# Nanobody substitutions at the PPPDE domain of At4g17486

The target was the PPPDE domain of the DeSI-like protein At4g17486 from Arabidopsis thaliana.

Target sequence: TPVYLNVYDLTPVNNYLYWFGIGIFHSGIEAHNLEYCYGAHEYPTSGVYEVEPRNCPGFIFRRSVLLGTTSMSRSDFRSYMEKLSRKYHGDTYHLIAKNCNHFTEEVCLQLTGKPIPGWINRLARVGSFCNCLLPESI

Starting nanobody, numbered sequentially: EVQLVESGGGLVQAGGSLRLSCAASGFIVSRNVLGWYRQAPGKQRVVVASIDIFEETDYPDSVKGRFTISRDNAKNTVYLQMNSLKPEDTAVYYCAKMSDAPIGLDHWGQGTQVTVSS

Structure prediction before any mutation:
């Protein structure tokens, strides 16, 4: 079963100039006709949620990248996502250190042994390297 | 359009119980993280229950053991069962879709008043 990385451009759904200024892409993992994404909220329950493939609300679909294939069934893949979700709490989301692309990269590494394409999280990586250029709070 | 409509609030004696309902439209509750918030007069809004897509729940210590969040996927509805109610539970209770995207856009209902008399 193919596993895709669905990559989205940011949109002005809210007036957060930070999102426009960073140029960070959003991504989700598609398998078995479902897409899993990671987002923020206030409590330590998981920030993982499901969307229809290539239709994540609030973002503009850019492209789909084939990561590889999986032998996991739909139910096995969901169980894998449930286990992984315990590491990705809504209250631990961080635009630079732990964003949606870090979640999808962990999935990609575990399934293929390789990271996601570098351009997807480039600005977060540059921000981490040049930490003095970014505000501590946003 | 995402809509959340709370119901089931009212006046109840201390020690009593209420069940709040949140009818959702415009999204599928089983695919999203849902929660209940409350806001007492003059205080900030706080989360009292959350449920993730895998049905894991979390509660602050102030309500743990007394409040239970659940959902009925067939009715696209989320519930808050409140037992052993105390006067300090008096607040407006809101249902919220807690996580949509990394930009943090939450959707809220209009709220339902819960008043617990001593």

All structures and effects on binding described here were computed, not measured.

## CDR2 and its neighbouring loops

The first mutant combined V33P, I53A and M98F, one substitution in each CDR, and was predicted to bind more weakly than the starting design. Binder V33 and M98 had both rested against target H41. Binder I53 had lain along target strand residues V48, Y49 and E50, with a backbone hydrogen bond to target R78. The mutant could not be placed reliably, so its new contacts were unknown and no single substitution could be blamed. The starting sequence remained the working design.

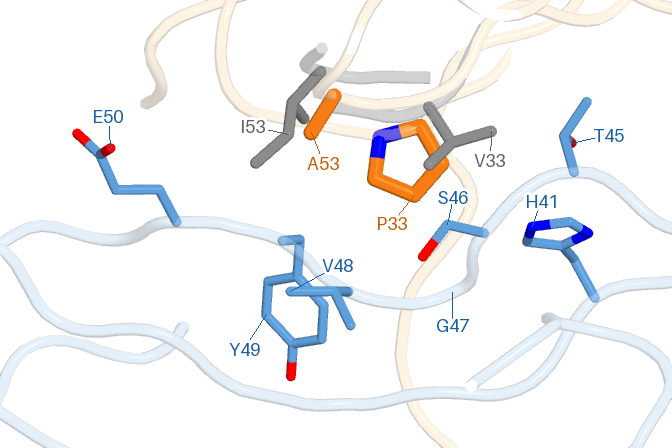
V33P and I53A near target H41, V48, Y49 and E50, with old side chains gray, new ones orange and target residues blue. Only one of the repeated predictions is pictured each time, with dashes for its possible hydrogen bonds; the text counts only contacts that most of the models share.

Pairing I53A with D100P in CDR3 also underperformed in silico. Binder D100 had touched target P57 and made a backbone hydrogen bond to target Y49. Proline restricts the backbone and lacks an amide hydrogen, while alanine removes most of isoleucine's nonpolar surface. Either could have mattered, but the modelled complex was too uncertain to tell.

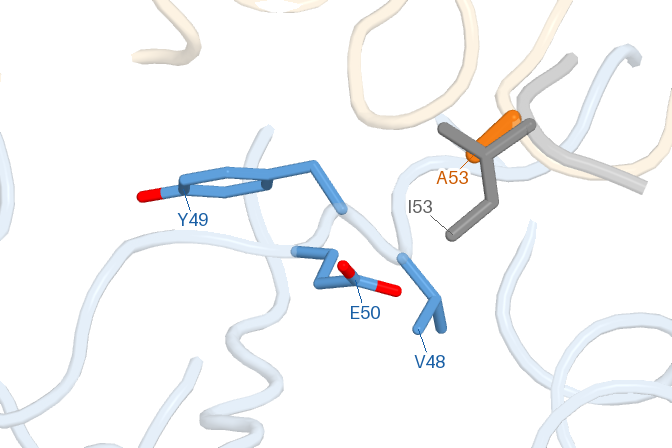
I53A beside target V48, Y49 and E50.

I53A together with M98L made the nanobody far less likely to bind, by the model. Leucine put a branched side chain where flexible methionine had met target H41, and no dependable binding arrangement emerged. The recurrence of I53A suggested that covering the target strand mattered.

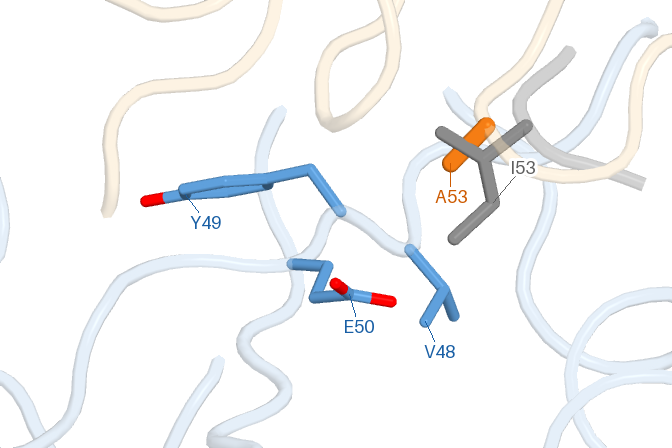
The I53A site and target residues V48 to E50.

The next mutant joined I53A to A101G and P102A in CDR3 and underperformed by a wide margin in silico. Binder A101 had only grazed the target, whereas P102 had sat against the target's aromatic W19, F59 and Y93. The new contacts were unresolved, but a looser CDR3 may have compounded lost packing in CDR2. Because I53A was never tested alone, its share remained an inference. None of these substitutions was kept.

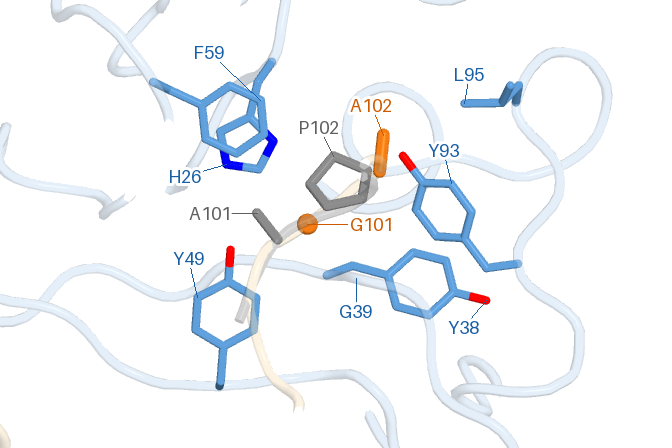
A101G and P102A among target H26, Y49, F59 and Y93.

## CDR3 and the charged side chains

A101M alone left predicted binding about the same. Where alanine had brushed target A40, Y49, P57 and F59, methionine packed against target L10, H26, F59, Y93 and C100. Elsewhere, binder E56 gained a salt bridge to target R86, but binder F54 lost contact with target V48, and binder P102 with target F59. The longer side chain may simply have traded one set of interactions for another, and it was not adopted.

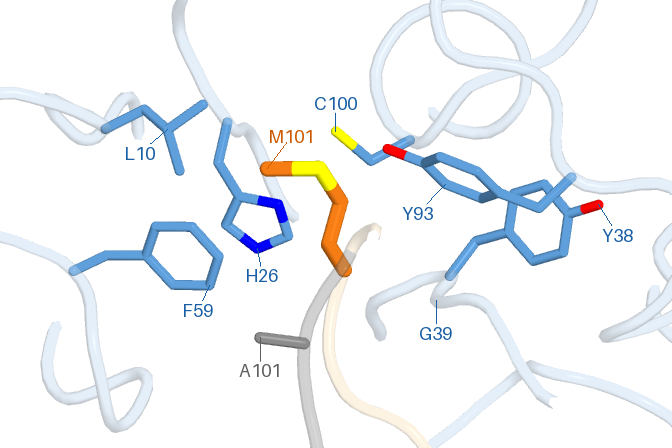
A101M with target L10, H26, F59, Y93 and C100.

With D52L in CDR2 and D100M in CDR3, the nanobody was predicted to bind far more weakly. Binder D52 had touched target S46 and formed a salt bridge with target R86, while binder D100 had engaged target Y49 and P57. Leucine cannot pair with an arginine's charge and may have suited that polar spot poorly. With two substitutions and no trustworthy structure, however, the cause stayed open. The working design was unchanged.

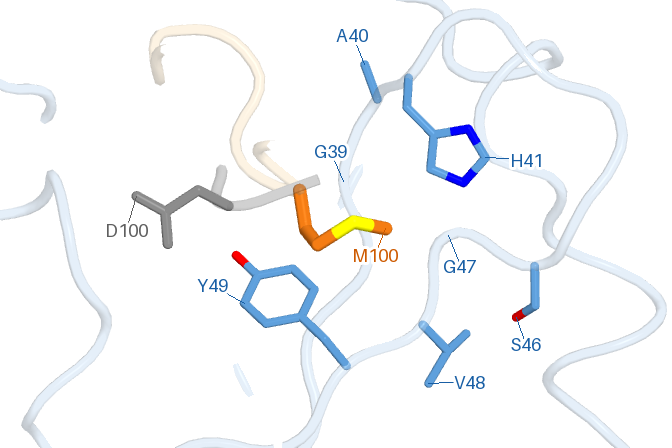
D100M near target A40, H41 and Y49.

The combination of R31T, E56W and D100K performed about as well as the working design in silico. Binder T31 lost arginine's salt bridge to target E52 but kept the packing and backbone-to-backbone hydrogen bond with target E50. Binder W56 removed a negative charge near target E82 and lay against target T45 and R86. Despite its reversed charge, binder K100 preserved the backbone hydrogen bond to target Y49. Such bonds can survive a change of side chain, which may explain the tolerance, although gains and losses could also have cancelled. This mutant was set aside.

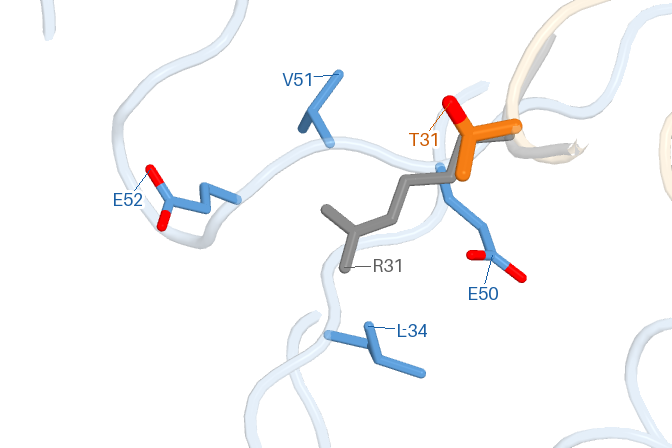
R31T beside target L34, E50, V51 and E52.

## The target's loops and helix

Two prolines, V33P and A101P, gave a mutant that was more likely to bind, by the model. Binder P33 retained valine's contact with target H41 and added target G47. Binder P101 settled against target G39, A40 and Y93, where alanine had made only glancing contacts. Binder S50 and D52 also gained packing against target Y43 and T45, respectively. Proline's compact, rigid ring may have improved the fit to this target loop, though the pair did not reveal which position mattered. Both substitutions entered the working design.

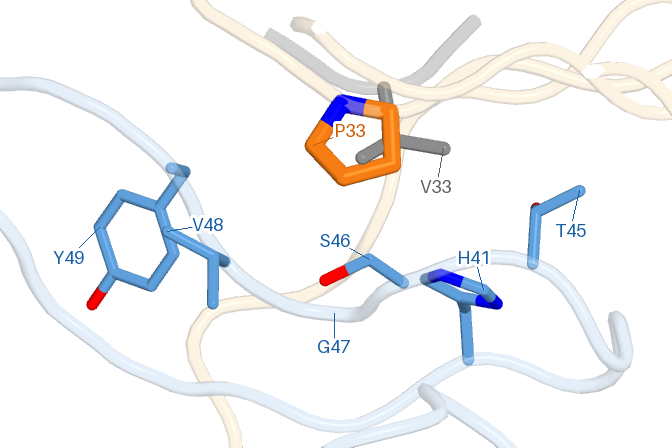
V33P with target H41, T45, G47 and Y49.

On that background, F54H with M98N underperformed in silico. Binder F54 had spanned target V48 and the helix residues R78, M81, E82 and S85. Histidine packed only against E82, with a hydrogen bond to S85. Binder M98, which in the working design reached target G39, A40, H41, G47 and Y49, gave way to an asparagine touching only H41. The smaller, more polar side chains probably surrendered more packing than new hydrogen bonding could repay. Neither was retained.

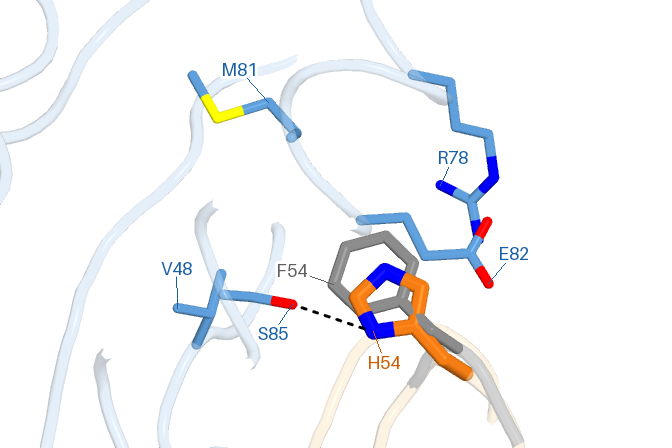
F54H facing target V48, R78, M81, E82 and S85.

The single substitution P101G made little difference to predicted binding. Proline's packing against target G39, A40 and Y93 dwindled to light touches, while small contacts shifted elsewhere. Together with A101M, this suggested that side-chain packing at binder position 101 contributed little. It also pointed to V33P as the likelier source of the earlier gain. The working design kept P101.

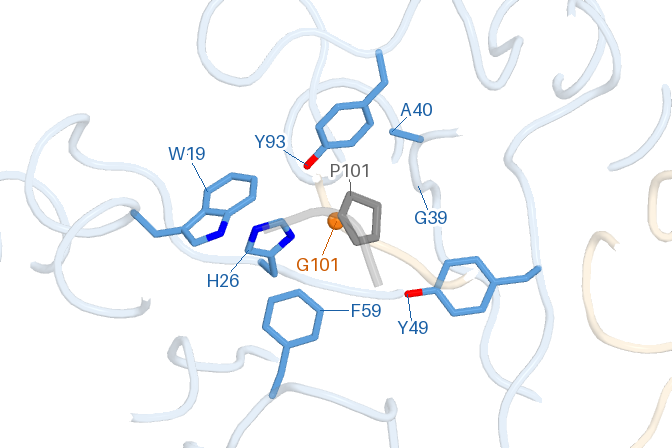
P101G among target W19, G39, A40, F59 and Y93.

## CDR3 around target H41

A mutant carrying E56G, M98F and S99I was predicted to bind more tightly. Binder S99 had scarcely reached target A40, whereas isoleucine packed against target G39, H41, G47 and Y49. It took over much of the surface previously covered by binder M98, while F98 lay against target H41 and Y43. Binder G56 gave up packing on target R86 but removed the acidic group near target E82. Added nonpolar contact and reduced repulsion were both plausible explanations, and all three substitutions were carried forward.

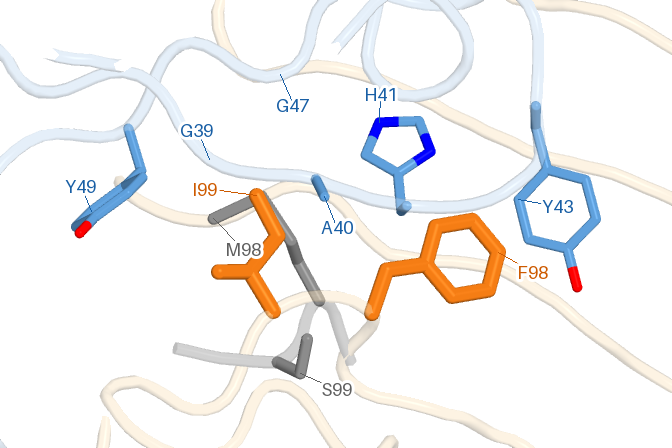
M98F and S99I with target G39, H41, Y43, G47 and Y49.

F98M, a return to methionine, outperformed this working design in silico. Both side chains contacted target H41 and Y43, so their partners did not explain the difference, though methionine's flexibility may have allowed an easier fit. Binder D58 gained packing against target T45, while binder S50 and D52 lost their contacts with it. The reversion implied that the preceding gain came from E56G, S99I or both. M98 rejoined the working design.

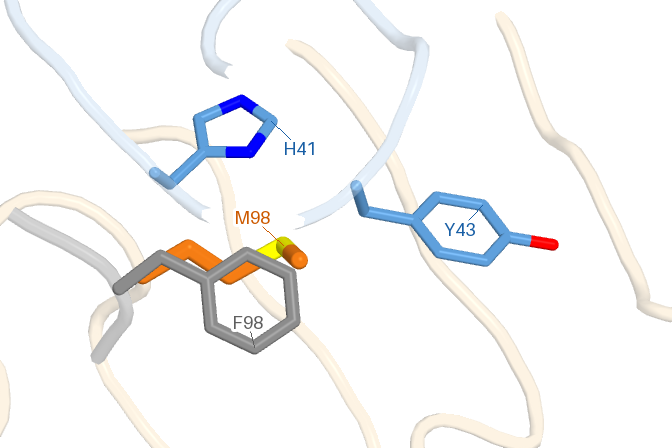
F98M beside target H41 and Y43.

## The helix face and the strand

F54Q on its own left the nanobody far less likely to bind, by the model. Phenylalanine had offered a broad ring to target V48, R78, M81, E82 and S85. Even charged residues such as arginine and glutamate have nonpolar stems that can support a ring. The glutamine mutant had no reliable placement, but loss of this packing would fit both its result and that of the mutant containing F54H. The working design retained F54.

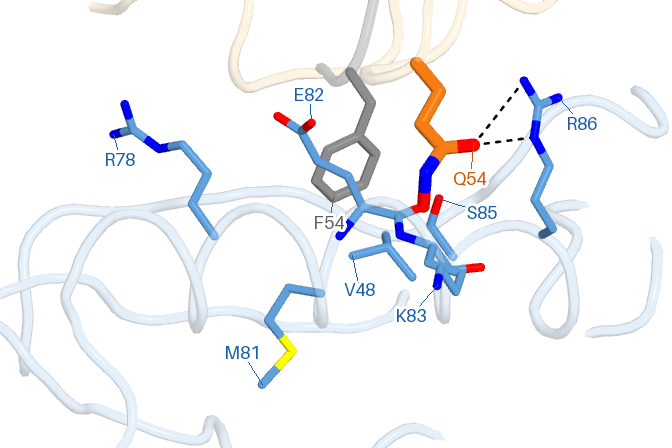
F54Q with target V48, R78, M81, E82 and S85.

With R31H and P101F, predicted binding stayed roughly level. Binder H31 exchanged the salt bridge to target E52 for a hydrogen bond to target E50 and kept the backbone pairing with E50. Binder P101 had by now rested on target F59, whereas phenylalanine met target A40, Y93 and L95 and formed a backbone hydrogen bond with A40. Both positions again appeared tolerant, and neither substitution was adopted.

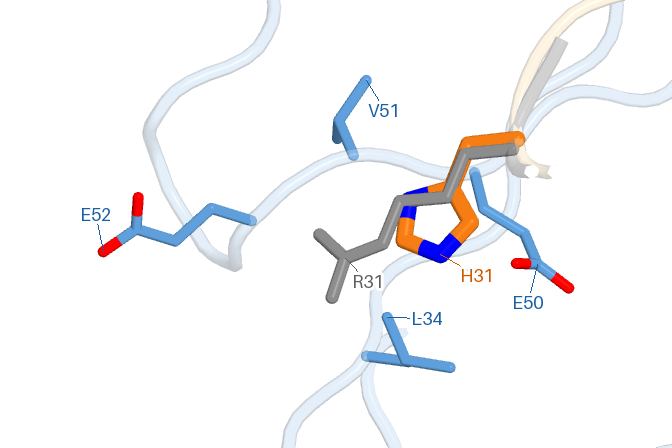
R31H near target L34, E50, V51 and E52.

## The whole interface

The best design was the one obtained with F98M, which differed from the start by V33P, E56G, S99I and A101P. It was predicted to bind far more tightly than the starting nanobody, and its interface was modelled with confidence.

Final sequence: EVQLVESGGGLVQAGGSLRLSCAASGFIVSRNPLGWYRQAPGKQRVVVASIDIFEGTDYPDSVKGRFTISRDNAKNTVYLQMNSLKPEDTAVYYCAKMIDPPIGLDHWGQGTQVTVSS

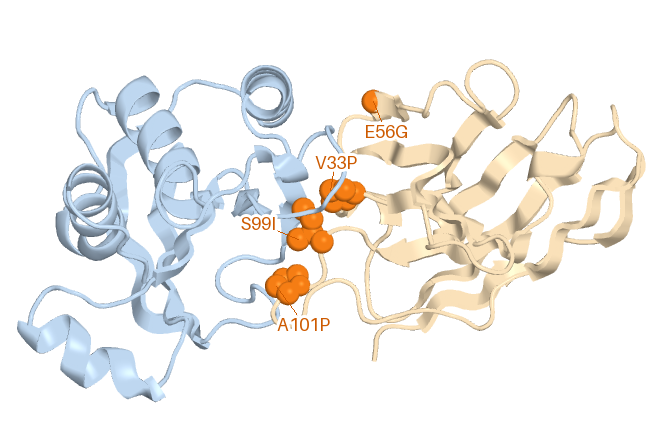
The final complex, with the target pale blue, the binder pale orange and side chains that differ from the start shown as orange spheres.

The predictions favored two hydrophobic anchors in the binder's CDR2: I53 across target Y36, V48, Y49 and E50, and F54 against the target helix from R78 to S85. The evidence was most direct for F54. Around target H41, they favored compact P33, flexible M98 and branched, nonpolar I99 on the binder, along with glycine in place of E56, although the benefits of I99 and G56 were never separated.

Binder positions 31 and 101 accepted varied side chains, with position 31 consistently keeping its backbone bond to target E50. The predictions argued against a polar residue at binder position 54 and against phenylalanine in place of M98. On the evidence of combined substitutions only, they also disfavored shortening I53 and making both D52 and D100 hydrophobic.